Mutating a nanobody against a DUF1818 domain-containing protein

Target, a DUF1818 domain-containing protein from Cyanophyceae: MSRLLKKGKGWRVGWHSEAAKYQGLIGSESWAIELTAREFQELYRLLRQLTDTMTQIATELMDEEKIAIEVESNLMWLEVEGYPDSYSLRLILHQERRCEGNWEAGVASELVLVMQRIIEENLVNC

Starting nanobody: QVQLQESGGGLVQAGGSLRLSCATSTHTINKLTVAWFRQAPGKEREFVAVLLPYGTITDYANSVKNRFTISRDNAKNTVYLQMNSLKPEDTAVYYCAADESSRIRFTASGYDNWGQGTQVTVSS

A model of the two together, with the target as the first chain:
Amino acid sequence: MSRLLKKGKGWRVGWHSEAAKYQGLIGSESWAIELTAREFQELYRLLRQLTDTMTQIATELMDEEKIAIEVESNLMWLEVEGYPDSYSLRLILHQERRCEGNWEAGVASELVLVMQRIIEENLVNC
Amino acid sequence: QVQLQESGGGLVQAGGSLRLSCATSTHTINKLTVAWFRQAPGKEREFVAVLLPYGTITDYANSVKNRFTISRDNAKNTVYLQMNSLKPEDTAVYYCAADESSRIRFTASGYDNWGQGTQVTVSS
Repeated sequence: MSRLLKKGKGWRVGWHSEAAKYQGLIGSESWAIELTAREFQELYRLLRQLTDTMTQIATELMDEEKIAIEVESNLMWLEVEGYPDSYSLRLILHQERRCEGNWEAGVASELVLVMQRIIEENLVNC
Repeated sequence: QVQLQESGGGLVQAGGSLRLSCATSTHTINKLTVAWFRQAPGKEREFVAVLLPYGTITDYANSVKNRFTISRDNAKNTVYLQMNSLKPEDTAVYYCAADESSRIRFTASGYDNWGQGTQVTVSS
């Protein structure tokens, strides 16, 4: 099992399968938050919902229409805000740590893809 | 504060249709985001559909896509939920919720303004 760190413009995602508690890492170029595997999976699930919704409504929005979409679970709150092709992302963790993070426009769709691959490779038995 | 009132619930056989209404006398409904949530016994309120202000932008829960349609009639100051091809698992109290923002909220906790609810019962 190896440690993984991937980076792109405005984001970082890490995975350390042998970590005792915080197997996941998520962040921007300037900040990062450690996540448990459960938090990492939940973040992916909610982020997927937000990005899918933004894609779906893009076919109905006029180019100048700005929108916000939010979702919440026991573990976290997420929000995307902006235009379908250029929106920011905010994260607030609820539980013991009250960490907040934000990513600039264009990051959320790349995070979904990277997190999807990490989950498929490390958290799915098949 | 937005005062909302649902109507149109009732008993219907599986495969049938109902249209729910959500009206207000306190606000112009075209300026509101209006959402429908439902609550089955022993469950939390779950998102069903949302309609944003001024236009036709909508979204639906996967479980109701292509069966339910949310719409607005500005002349009657009313939002509707047309429910087709109803199933027993659609049985719930249906609530409308609203706020003045252009924001989709998938979680009931984000809304401050709620109707009293209307019962929909789908028999098999």

The site comprised an acidic target strand, Ala68 to Glu72, a helix bearing Gln49 to Glu60, and the loop between them. Binder Ile104 and Phe106, in CDR3, paired with the strand through backbone hydrogen bonds, Arg103 and Arg105 formed salt bridges, and CDR2 lay against the helix and loop.

Numbering is sequential along each chain and follows no antibody scheme. All structures and outcomes were computed, and none was tested by experiment. Each candidate carried binder mutations made on the reference, the best design so far, initially the starting nanobody.

1. Isoleucine 57 to methionine with serine 102 to glutamate gave what was probably a weaker binder than the reference. In CDR2, Met57 kept the packing on target Ile57 and Leu61 and added Ile67. In CDR3, Glu102 only grazed the target, as serine had. The contacts did not explain the loss, though an added negative charge may have suited this acidic site poorly.

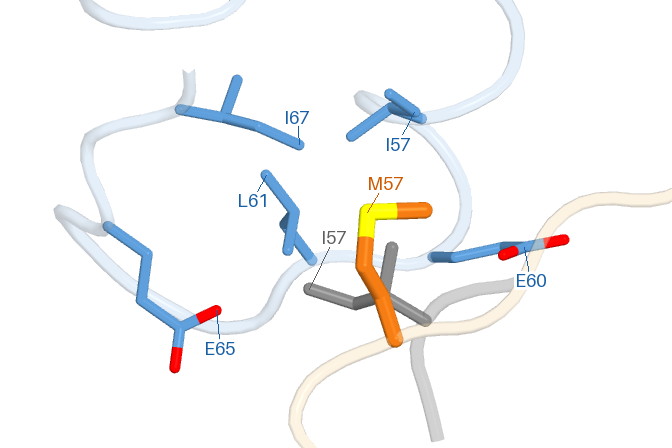
Binder isoleucine 57 (gray) to methionine (orange), with target Ile57, Leu61 and Ile67 in blue. In every panel, a dashed line is a polar contact in that particular model; only those that persist from model to model count as bonds in the text.

2. Isoleucine 57 to proline with isoleucine 104 to valine yielded a binder predicted to grip less firmly than the reference. Pro57 exchanged target Ile57 for Glu60 and kept Leu61. Val104 preserved the strand pairing and packing on target Ile69, and binder Ser102 gained a backbone bond to target Ala68. With so much retained, the cause was unclear.

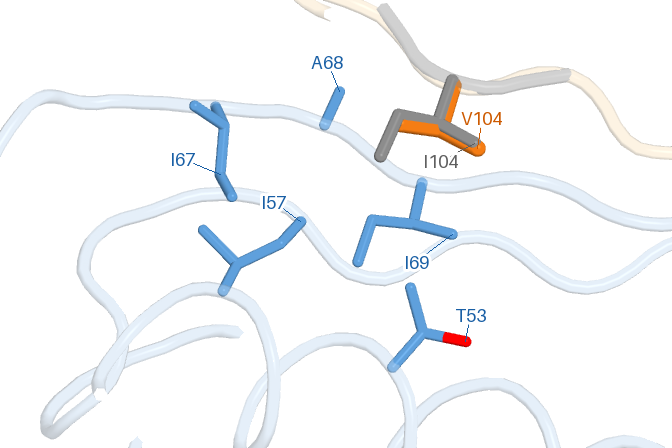
Binder isoleucine 104 to valine, near target Ile57, Ala68 and Ile69.

3. For isoleucine 57 to methionine with threonine 107 to leucine, computed binding showed a large loss relative to the reference. No reliable complex emerged. Binder Thr107 had hydrogen-bonded to the backbone of target Glu72, which a leucine side chain cannot do. That was a plausible cause, although methionine may have contributed.

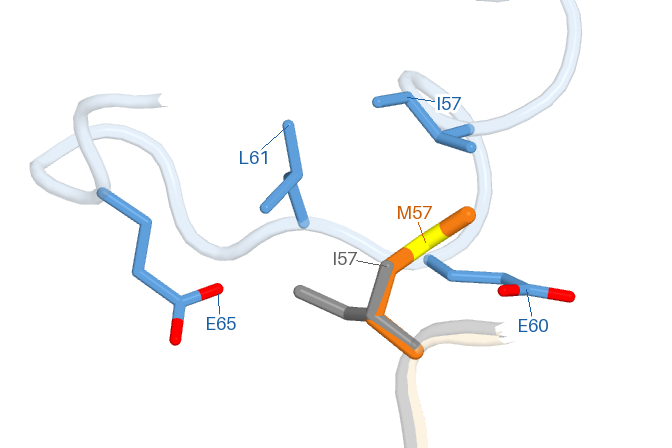
Binder isoleucine 57 to methionine, overlaid on the earlier pose near target Ile57, Glu60 and Leu61.

4. Versus the reference, the candidate with isoleucine 57 to valine and phenylalanine 106 to leucine was probably the stronger binder. Val57 rested on target Glu60 and Leu61 in place of Ile57 and Leu61. Leu106 gave up target Gln49, Leu50 and Thr53 but kept Ile69, Val71 and the backbone bond to Glu70. Binder Ile104 now reached target Ile57, while binder Arg103 stopped packing on target Glu70 but retained its salt bridges. Smaller hydrophobic side chains may have let the loops settle better, but neither mutation was isolated. Both entered the reference.

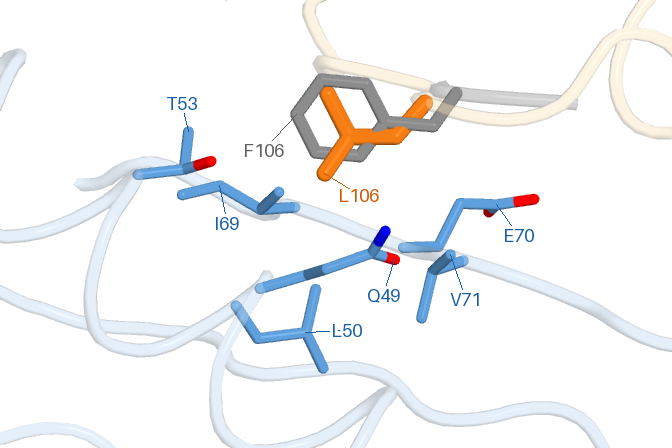
Binder phenylalanine 106 to leucine, among target Gln49, Thr53, Ile69 and Val71.

5. Valine 57 to lysine with threonine 107 to asparagine yielded a binder expected to hold the target less firmly than the reference. Lys57 kept valine's contacts and added a salt bridge to target Glu65, and Asn107 engaged target Glu72 as threonine had. Binder Asn62 and Ile104 also gained contacts, so the loss had no evident source. An exposed salt bridge often barely repays the cost of shedding water.

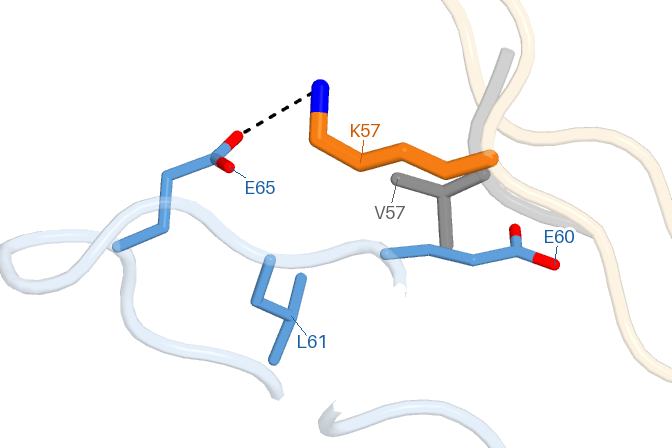
Binder valine 57 to lysine, beside target Glu60, Leu61 and Glu65.

6. Binding was modelled for isoleucine 104 to proline with serine 109 to asparagine, and the result was a large loss against the reference. The binder could not be placed with confidence. Its Ile104 had packed on target Ile57 and Ile69 and paired with Ala68 and Glu70. Proline lacks an amide hydrogen and likely disrupted that pairing. The hydrogen bond from binder Ser109 to target Glu72 may also have suffered.

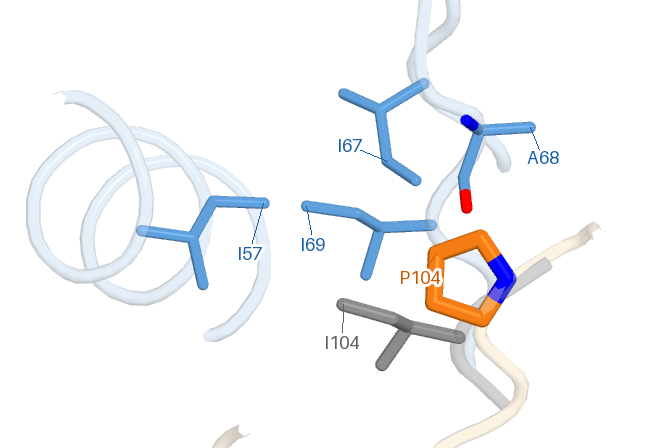
Binder isoleucine 104 to proline, overlaid on the earlier pose near target Ile57, Ala68 and Ile69.

7. With serine 102 to tyrosine and threonine 107 to serine, the candidate was predicted to be a stronger binder than the reference. Ser102 had only brushed target Ile67, whereas Tyr102 packed against it and hydrogen-bonded to target Glu65. Ser107 kept threonine's contacts with target Glu72. The new contacts suggested that tyrosine, with its nonpolar ring and polar tip, suited this loop, though its effect was not separated from serine's. Both mutations were carried forward.

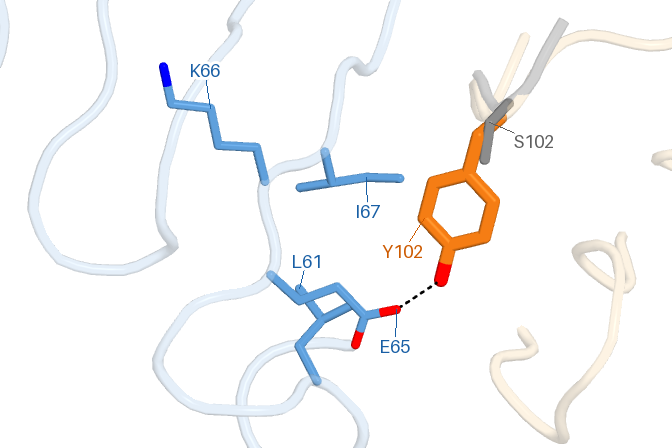
Binder serine 102 to tyrosine, beside target Glu65 and Ile67.

8. Tyrosine 102 to phenylalanine with glycine 110 to leucine yielded a binder predicted to grip about as firmly as the reference. Phe102 lost the bond to target Glu65 and lay on Leu61 and Ile67. Leu110, in CDR3, covered target Glu70, Val71 and Glu72, where glycine had hardly made contact. Added packing may have offset the lost bond. The reference was kept.

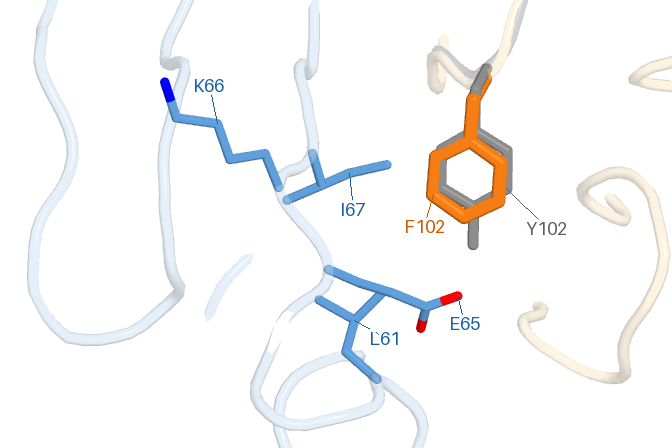
Binder tyrosine 102 to phenylalanine, near target Leu61, Glu65 and Ile67.

9. For aspartate 59 to glutamate with leucine 106 to proline, computed binding fell far below the reference. No dependable pose was found. Asp59, in CDR2, had merely skimmed the target helix, while Leu106 had bonded to the backbone of target Glu70 and packed on Ile69 and Val71. Proline in the paired segment was therefore the likelier cause.

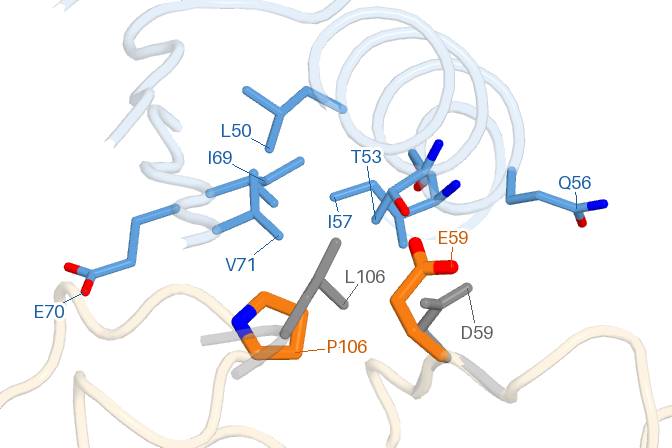
Binder leucine 106 to proline and aspartate 59 to glutamate, overlaid on the earlier pose near target Gln56, Ile69, Glu70 and Val71.

10. Versus the reference, aspartate 59 to leucine with serine 109 to isoleucine probably made an equally good binder. Leu59 turned glancing contacts with target Thr53, Gln56 and Ile57 into packing, and binder Leu106 reached target Gln49 and Thr53. However, Ile109 touched target Glu72 without serine's hydrogen bond, and binder Thr58 lost its backbone bond to target Glu60. The changes apparently cancelled, and neither mutation was kept.

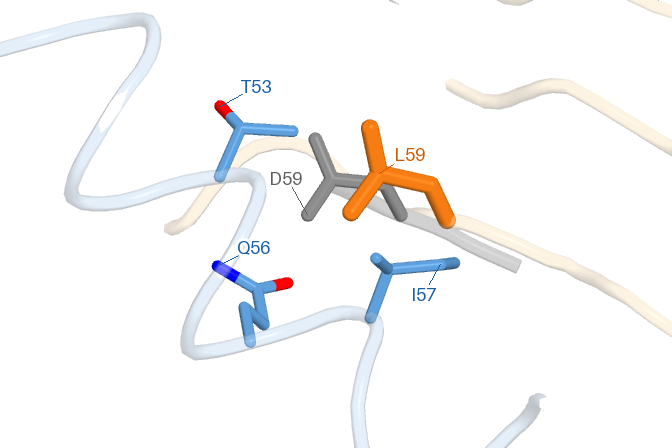
Binder aspartate 59 to leucine, facing target Thr53, Gln56 and Ile57.

11. Leucine 106 to histidine with serine 107 to histidine yielded a binder modelled to grip far less firmly than the reference. His106 kept its backbone pairing and reached target Gln49 and Thr53 but lost Ile69. His107 traded the bond to the backbone of target Glu72 for one to Glu70, with broader packing. A polar ring in a hydrophobic spot and the lost backbone contact may have outweighed the additions.

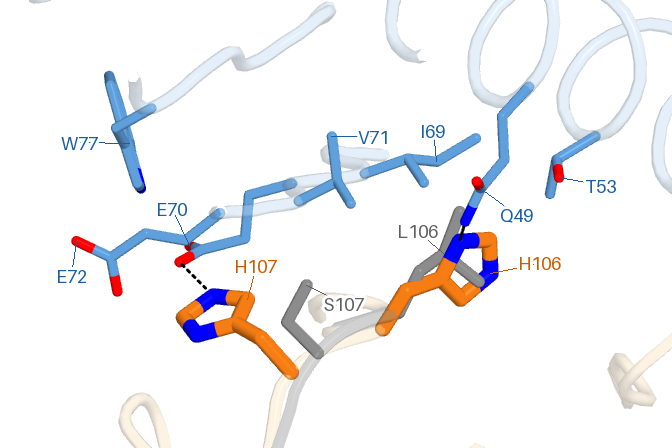
Binder leucine 106 and serine 107, each to histidine, near target Gln49 and Ile69 to Glu72.

12. Binding was computed for serine 107 to threonine with serine 109 to threonine, and the result was approximate parity with the reference, which stayed. Both threonines kept the serines' hydrogen bonds to target Glu72, and binder Leu106 picked up target Gln49. The hydroxyls seemed to serve equally well with a methyl group alongside.

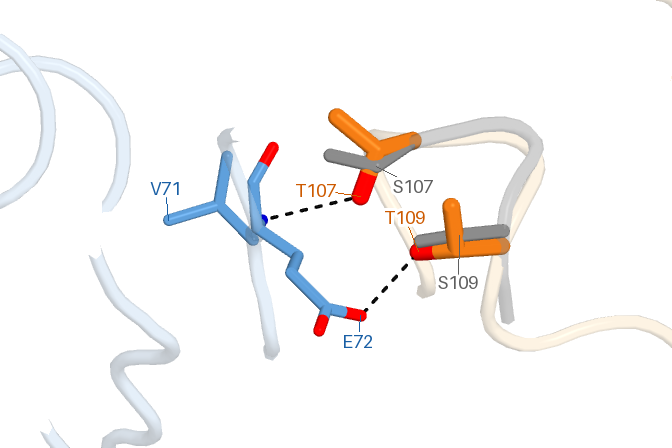
Binder serines 107 and 109 to threonine, beside target Val71 and Glu72.

13. Against the reference, the candidate with threonine 58 to histidine and leucine 106 to serine was probably much the weaker binder. Its placement on the target was uncertain. Serine was presumably too small and polar to replace leucine against target Ile69 and Val71. Binder Thr58, in CDR2, had hydrogen-bonded to target Glu60, so either mutation could have mattered.

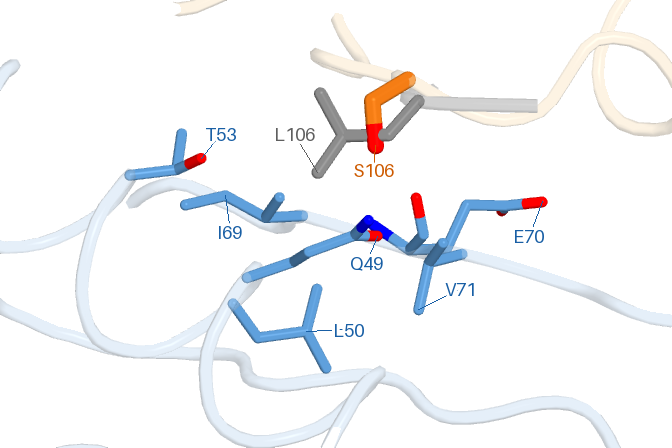
Binder leucine 106 to serine, with target Thr53, Ile69 and Val71.

14. Tyrosine 102 to aspartate with serine 109 to lysine yielded a binder predicted to hold less firmly than the reference. Asp102 lost the bond to target Glu65 and scarcely reached Ile67. Lys109 lay against target Glu72 with neither serine's hydrogen bond nor a salt bridge. These losses probably outweighed a new contact between binder Leu106 and target Gln49.

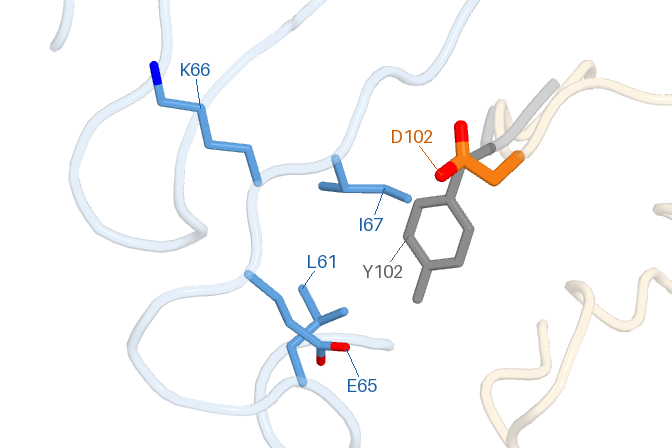
Binder tyrosine 102 to aspartate, near target Glu65 and Ile67.

15. For arginine 103 to glutamine with serine 107 to arginine, modelled binding showed a large loss relative to the reference. No trustworthy complex resulted. Neutral glutamine could not reproduce the salt bridges from binder Arg103 to target Glu70 and Glu79, and Arg107 may have been too bulky for serine's place beside target Glu72.

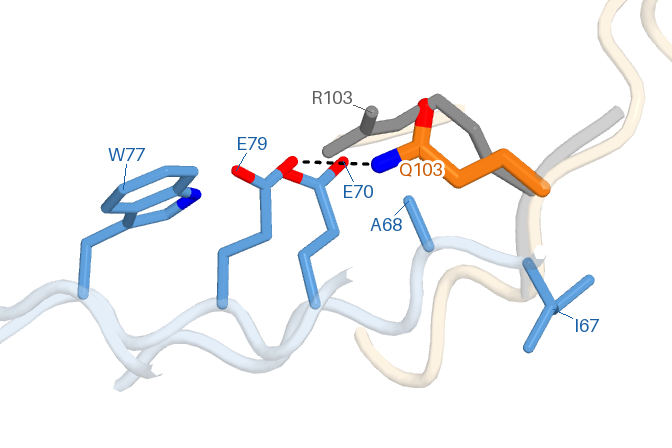
Binder arginine 103 to glutamine, with target Ala68, Glu70 and Glu79.

16. Versus the reference, tyrosine 102 to arginine with serine 107 to threonine probably gave an equally good binder. Arg102 left target Ile67 and formed a salt bridge with Glu65, while binder Leu52 gained packing on target Ile67. Thr107 matched serine's contacts. Arginine appeared to offer another way to engage the loop, and the reference stood.

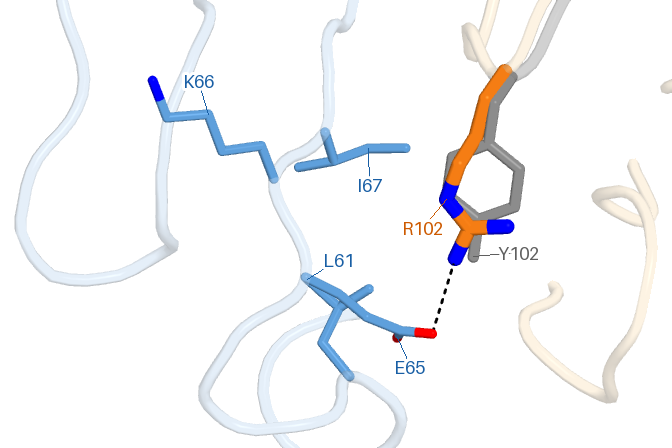
Binder tyrosine 102 to arginine, beside target Glu65 and Ile67.

17. Tyrosine 102 to valine with arginine 103 to histidine yielded a binder expected to grip far less firmly than the reference. Val102 lost the bond to target Glu65 and only grazed Ile67 and Ala68. His103 still rested on target Ala68, but the salt bridges to Glu70 and Glu79 were gone, probably because histidine is shorter and mostly neutral. Both losses likely contributed.

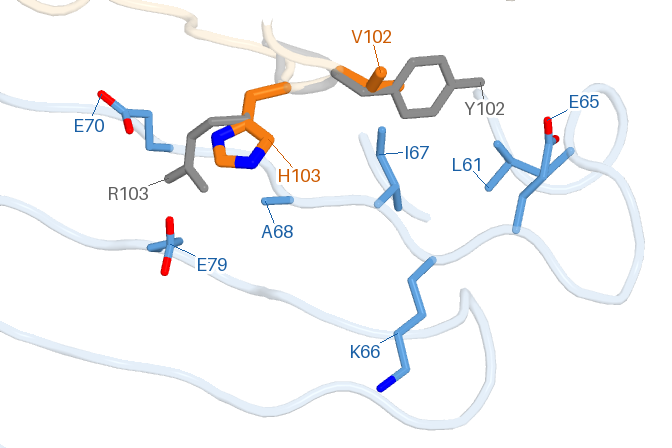
Binder arginine 103 to histidine and tyrosine 102 to valine, near target Glu65, Ile67, Glu70 and Glu79.

The best design was candidate 7, with a confidently modelled interface and predicted binding far better than the start. It carried isoleucine 57 to valine, serine 102 to tyrosine, phenylalanine 106 to leucine and threonine 107 to serine.

Final nanobody: QVQLQESGGGLVQAGGSLRLSCATSTHTINKLTVAWFRQAPGKEREFVAVLLPYGTVTDYANSVKNRFTISRDNAKNTVYLQMNSLKPEDTAVYYCAADESYRIRLSASGYDNWGQGTQVTVSS

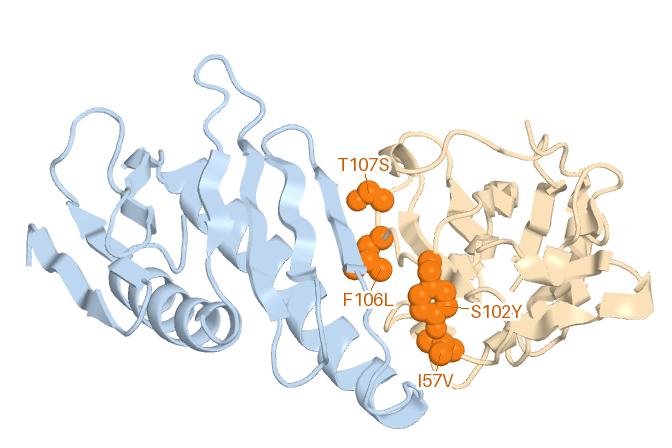
The final complex, with the target pale blue, the binder pale orange and side chains that differ from the start as orange spheres.

The predictions favored a CDR3 paired with the target strand, with aliphatic Ile104 and Leu106 over target Ile69 and Val71. They favored keeping binder Arg103 against target Glu70 and Glu79; binder Arg105 also bridged to target Glu70 but was never varied. Serine or threonine at binder positions 107 and 109 suited target Glu72. Binder position 102 did best with a side chain long enough to reach the target loop, whether tyrosine, phenylalanine or arginine. In CDR2, compact Val57 and hydrogen-bonding Thr58 met the target around Glu60.

The predictions disfavored candidates with proline at binder position 104 or 106, a polar residue at 106, a bulky one at 107, an acidic one at 102, or a replacement for Arg103. Because mutations came in pairs, each of these preferences remained an inference.